Engineer: How does a nanobody grip a helical surface where leucines and a phenylalanine lie among glutamates and arginines? It has to cover greasy patches without stranding the charges beside them. The target is a DUF465 domain-containing protein from Desulfomicrobiaceae, and numbering runs sequentially along each chain.

Target: MSTPNANASASNPDTTIVHLEREIAAFEHEQAQLLSRIRELRDAEAADSTLSHAAEIFALQQEKLRLDTEILFRRNKIRLLQSQWA

Starting nanobody: QVQLQESGGGLVQPGGSLRLSCAASGSVSSIIATGWYRQPPGKQREWVATITRTGIIRYADSVKGRFAISRDNAKNTVYLQMNDLKPEDTAVYYCNALLLRSSSWGQGTQVTVSS

Predicted complex (target, then binder):
Amino acid sequence: MSTPNANASASNPDTTIVHLEREIAAFEHEQAQLLSRIRELRDAEAADSTLSHAAEIFALQQEKLRLDTEILFRRNKIRLLQSQWA
Amino acid sequence: QVQLQESGGGLVQPGGSLRLSCAASGSVSSIIATGWYRQPPGKQREWVATITRTGIIRYADSVKGRFAISRDNAKNTVYLQMNDLKPEDTAVYYCNALLLRSSSWGQGTQVTVSS
Repeated sequence: MSTPNANASASNPDTTIVHLEREIAAFEHEQAQLLSRIRELRDAEAADSTLSHAAEIFALQQEKLRLDTEILFRRNKIRLLQSQWA
Repeated sequence: QVQLQESGGGLVQPGGSLRLSCAASGSVSSIIATGWYRQPPGKQREWVATITRTGIIRYADSVKGRFAISRDNAKNTVYLQMNDLKPEDTAVYYCNALLLRSSSWGQGTQVTVSS
């Protein structure tokens, strides 16, 4: 009994894992940019004591937490897929 | 690239209400948070309220309990409901969209609270 082409769709475990790894890398790149932006805003506040970016920094920190969750979800899915094939 | 258009400003008596709108267009899925700021006559711009992409809301102490921020994702519009308005709320109100590396500002809408 032949099987369908395992490389043709996102249901292929190897293709699915590669897709998830690419999504994780994209989220990690965004987090690096968020952290860099937070540092820039804090440096600006340090240079000018009349300036506050507290609302922006808070919002960027909330976005980092959202990305943490997206990364964790995808890492757990990869671990599950790898254990199914081990 | 996000463009913002505010509306809903005007002249109102003390104790009155207004609802400001901030309609977003362009790369709206890139918006991390939308905020309202105001610049009273002769003063620096000050933060009023923020709503994040995930719906977390924060207010400045001076407006807490009187102003309410909300979002309609179908219309890509963020609202500021302003109740119990006071003369010290008189300002140009600006909408701001926070993106990953930049911000976008609207052109502002005048709110005047006159006794």

Analyst: All the structures and effects here come from computation, not experiment. At the start, CDR1 meets target E63, CDR2 lies along target F58, A59, Q62, E63 and R66, and CDR3 reaches from target E30 and R37 across to E56 and L60. Each variant is compared with the template, the best design so far.

Engineer: In the binder's CDR1, A33 just grazes target A59. What does A33F do?

Analyst: The predicted effect is negative. The ring rests against target E56 and A59, and binder Y37 gains a hydrogen bond to E56, but target Q62 trades binder T52 for I56. The bulk may be nudging its neighbours out of place.

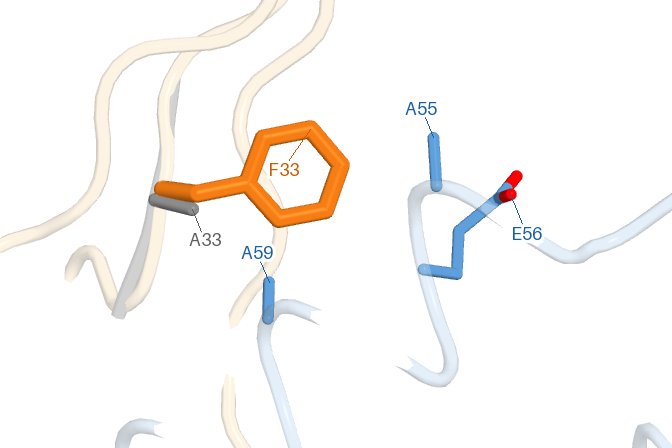
A33F near target A55, E56 and A59, with the old side chain gray, the new one orange and target residues blue. Throughout, dashed lines are the polar contacts of just the one model drawn; a bond that most other predictions lack is treated as absent in the text.

Engineer: L99, in CDR3, hydrogen-bonds to target R37 through its backbone. What about L99F?

Analyst: That variant is predicted to bind more tightly and becomes the template. The hydrogen bond goes and the ring only brushes target L60, so the contacts don't explain the gain.

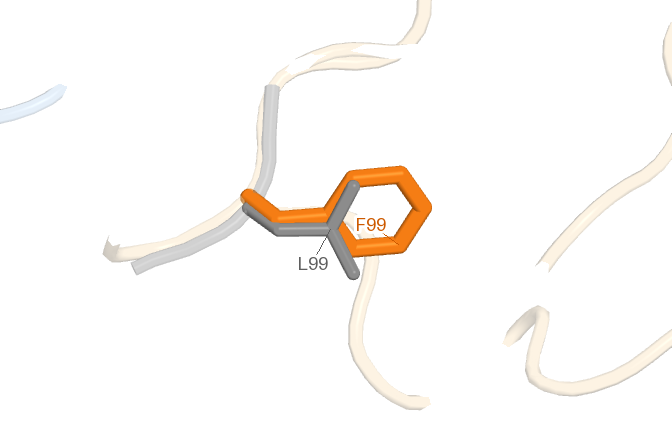
L99F, with no target residue close enough to draw.

Engineer: R101, also in CDR3, lightly touches target Q33 and R37. How does R101Y fare?

Analyst: It is much less likely to bind, by the model, and has no dependable placement on the target. Such light contacts hardly account for that, though the arginine's charge may matter on this glutamate-rich surface.

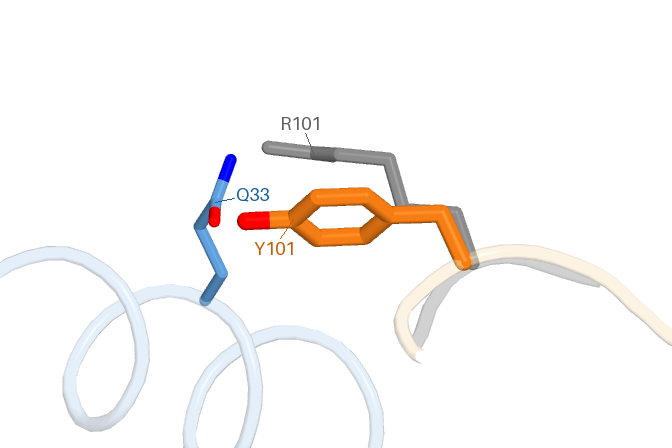
R101Y overlaid on the template's pose, near target Q33.

Engineer: The binder's R58, in CDR2, lies against the target's F58. And R58F?

Analyst: The predicted effect is strongly negative, although the new ring keeps target F58 and adds A55. Pairing aromatics looks attractive, but it removes a positive charge, which may suit the target's ring or its acidic surroundings.

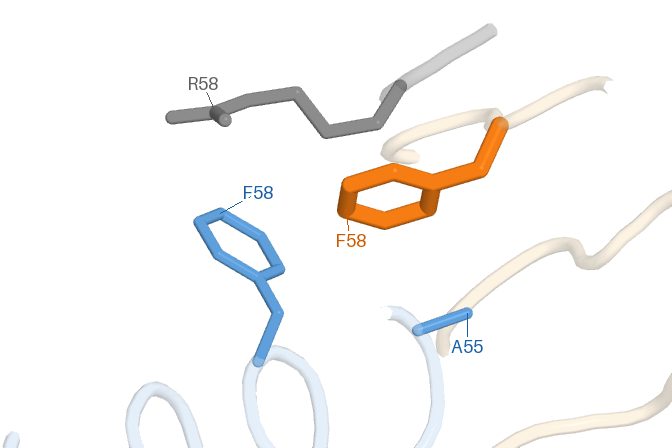
R58F with target A55 and F58.

Engineer: In the template, CDR3's L100 sits against target Q33 and L34. What happens with L100F?

Analyst: It is predicted to bind more weakly. The phenylalanine keeps target L34 but exchanges Q33 for E30. A flat ring probably fits this stretch of helix less well than a branched leucine.

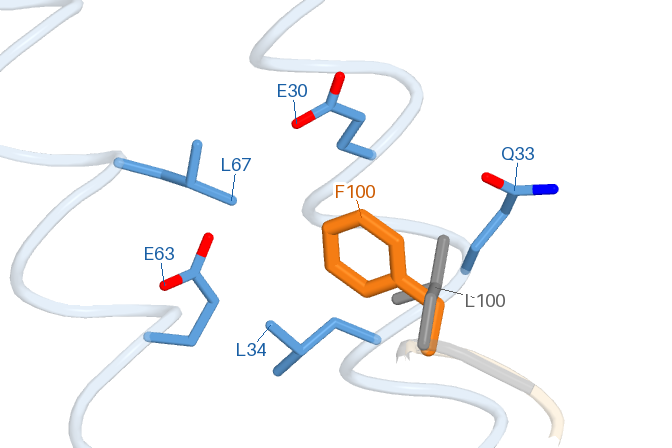
L100F among target E30, Q33, L34, E63 and L67.

Engineer: L98, early in CDR3, contacts target E56 and L60. What comes of L98P?

Analyst: A large negative effect is predicted, and the complex has no reliable arrangement. Proline shortens the side chain, restricts the backbone and removes an amide hydrogen, so both packing and loop shape could suffer.

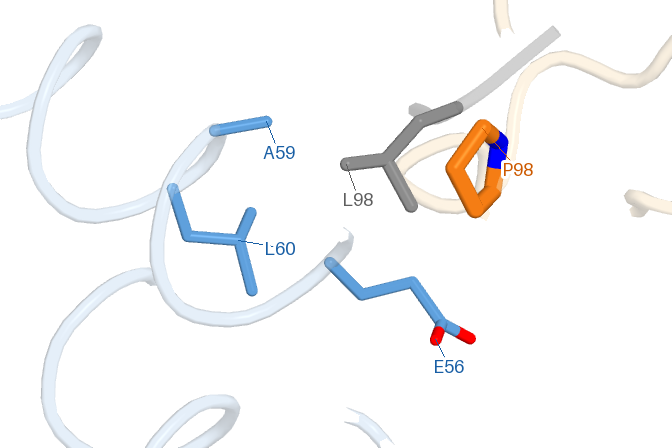
L98P overlaid on the template's pose, near target E56, A59 and L60.

Engineer: Binder I32, in CDR1, leans on target E63. How about I32S?

Analyst: By the model, the variant is far less likely to bind, and its position on the target is uncertain. Isoleucine can cover the carbon stem of a glutamate, while small, polar serine presumably leaves a gap.

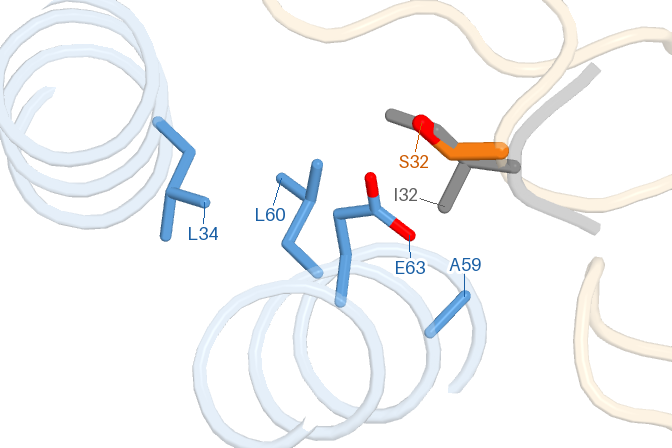
I32S with target L34, A59, L60 and E63.

Engineer: What does R58K do, where the binder's arginine meets target F58?

Analyst: The predicted effect is positive, so K58 joins F99 in the template. Lysine keeps the contact with target F58 and the charge. Its slimmer tip may be easier to accommodate, but the contacts alone don't distinguish it from arginine.

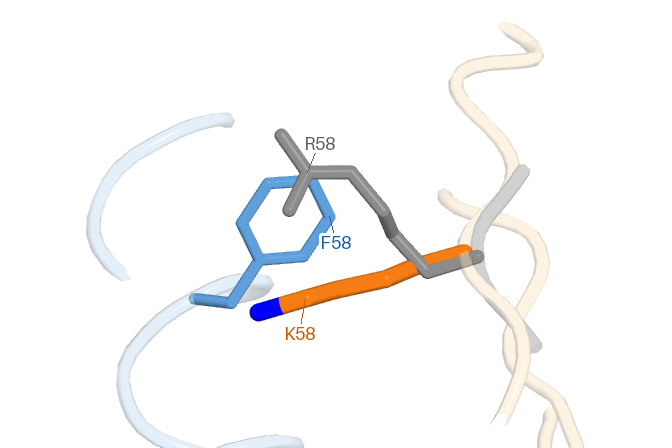
R58K beside target F58.

Engineer: I56, in CDR2, also rests on target F58. What is the result of I56V?

Analyst: Predicted binding is essentially unchanged, and the template keeps I56. Valine still reaches target F58 and also touches Q62. Both side chains are branched and nonpolar, so the missing carbon seems dispensable.

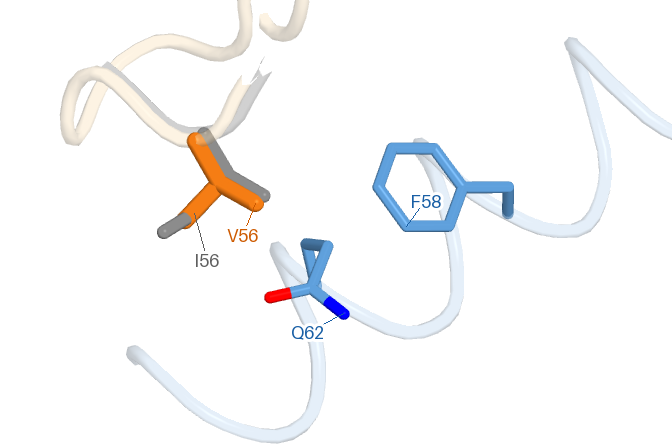
I56V with target F58 and Q62.

Engineer: In the present template, binder R101 forms a salt bridge with target E40. What does R101Y do in this setting?

Analyst: It is predicted to bind much more weakly. The nanobody shifts, and the tyrosine lies against target R37 with no charge to offer E40. Since this edit also did badly before the bridge appeared, arginine probably contributes more than that pairing, perhaps through broader attraction or loop shape.

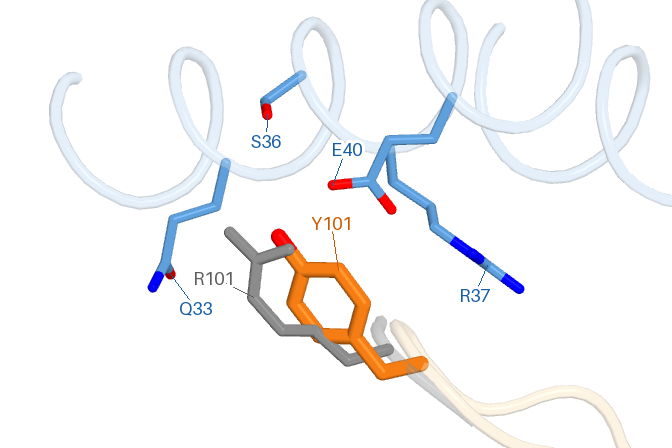
R101Y with target Q33, S36, R37 and E40.

Engineer: Binder L98 still touches target E56 and L60. And L98A?

Analyst: The model makes it less likely to bind. Alanine holds no lasting contact with the target, and binder T50 meeting target F58 does not make up the difference. A methyl group seems too short to span the space.

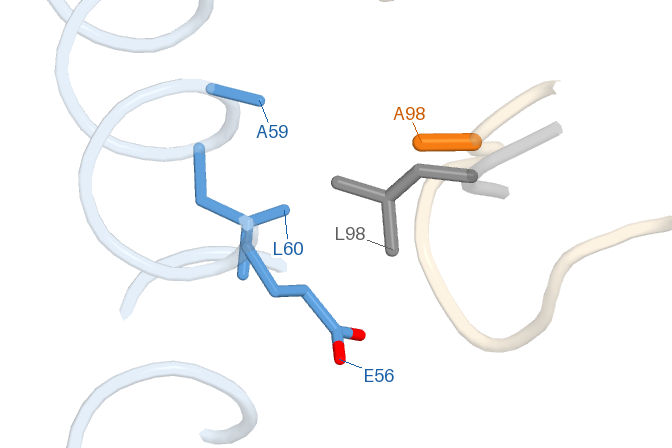
L98A near target E56, A59 and L60.

Engineer: What about K58L, at the binder lysine that lies on target F58?

Analyst: The predicted effect is large and negative, with no trustworthy placement of the nanobody. Leucine and phenylalanine both do badly where arginine and lysine serve, which suggests this position needs a long, positively charged side chain.

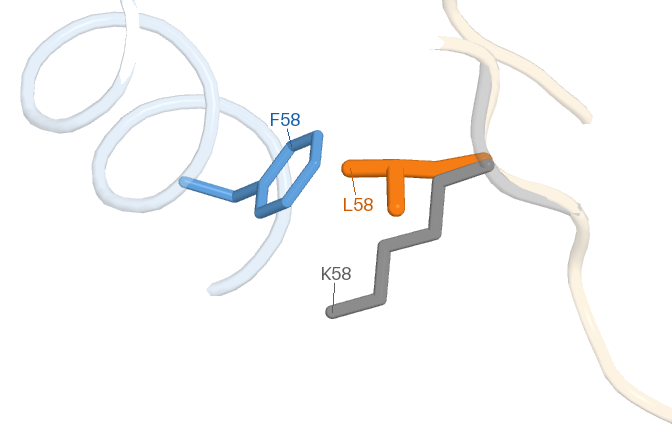
K58L overlaid on the template's pose, beside target F58.

Engineer: How does I32M change things, given the isoleucine's contact with target E63?

Analyst: That variant is predicted to bind more weakly. Methionine keeps target E63 and reaches L34, while binder T52 picks up target F58. It costs less than serine, so nonpolar bulk probably helps, but the stiffer, branched isoleucine appears to fit better.

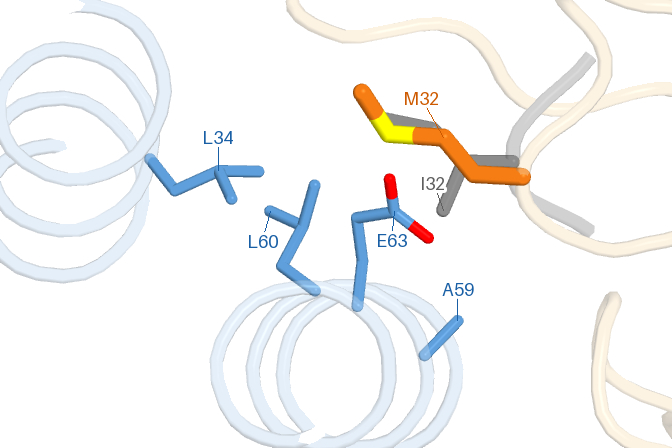
I32M among target L34, A59, L60 and E63.

Engineer: L98K puts a positive charge where the binder's leucine meets target E56 and L60. What follows?

Analyst: It is far less likely to bind, by the model. Lysine touches target E56 without forming a salt bridge and loses L60, while binder T50 and T52 settle against target F58. A nearby acid apparently cannot repay the cost of putting a charge in a greasy spot.

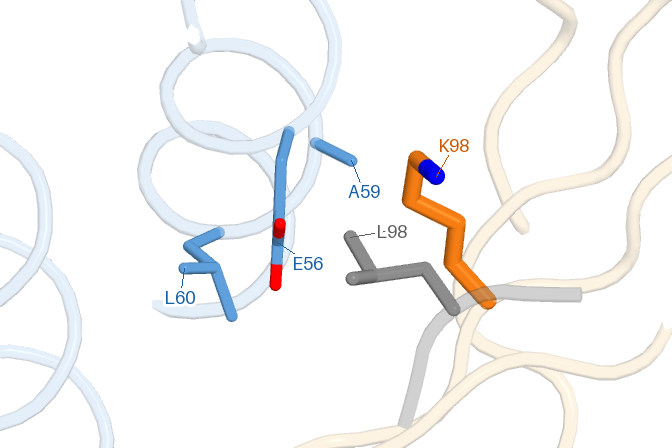
L98K with target E56, A59 and L60.

Engineer: And L98H, replacing that same leucine against target E56 and L60?

Analyst: The predicted effect is negative. Histidine retains target E56 but not L60, though binder A33 now rests on target A59 and binder T50 on target F58. No replacement tried here keeps L60, so that nonpolar contact is plausibly what leucine provides.

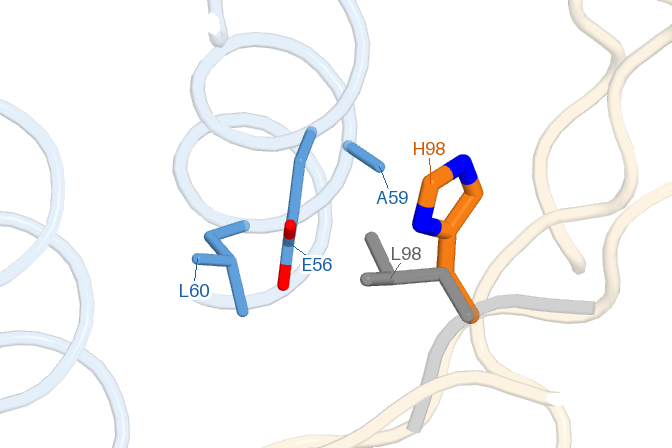
L98H with target E56, A59 and L60.

Engineer: With K58 in the template, binder L100 still contacts target Q33 and L34. What does L100F do now?

Analyst: It is predicted to bind more weakly here too. The ring again holds target L34 and swaps Q33 for E30, which supports the idea that leucine's shape suits the site.

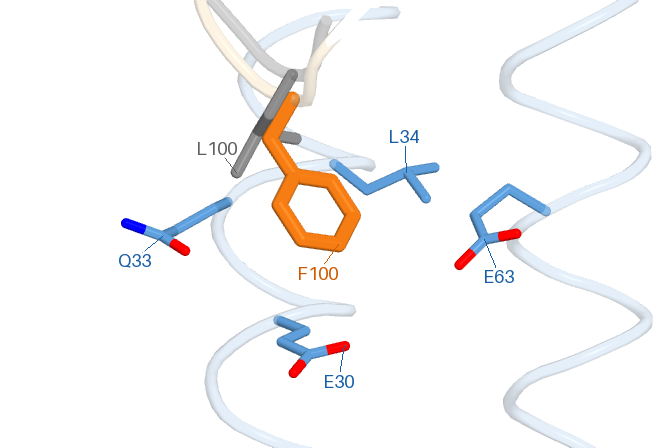
L100F among target E30, Q33, L34 and E63.

Engineer: Which design comes out best overall?

Analyst: The one carrying R58K/L99F. It is predicted to bind more tightly than the starting nanobody, with moderate confidence in the modelled interface.

Final nanobody: QVQLQESGGGLVQPGGSLRLSCAASGSVSSIIATGWYRQPPGKQREWVATITRTGIIKYADSVKGRFAISRDNAKNTVYLQMNDLKPEDTAVYYCNALFLRSSSWGQGTQVTVSS

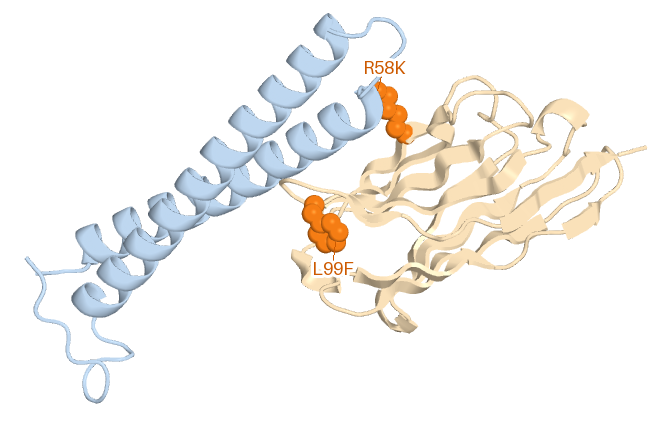
The final complex, with the target pale blue, the binder pale orange and the side chains that differ from the start as orange spheres.

Engineer: So what does this target want from a binder?

Analyst: The predictions favor branched, nonpolar side chains at the close contacts: binder I32 on target E63, L98 on target E56 and L60, and L100 on target Q33 and L34. Binder position 56 takes isoleucine or valine against target F58. They favor positive charge at binder 58, with lysine ahead of arginine, and arginine at 101, facing target E40. Phenylalanine is preferred to leucine at binder 99, for reasons the contacts leave open.

The rest of the modelled interface was never varied: framework W47 on target A55, T52 on target A59 and Q62, T54 on target R66, and R53, which forms a salt bridge with target E63 while lying against the like-charged R66.

The predictions argue against phenylalanine at binder 33 or 100, tyrosine at 101, greasy replacements at 58, serine or methionine at 32, and small, polar, charged or proline residues at 98. Several of those edits add contacts and still fare worse, so fit and charge appear to count for more than simply touching more of the target.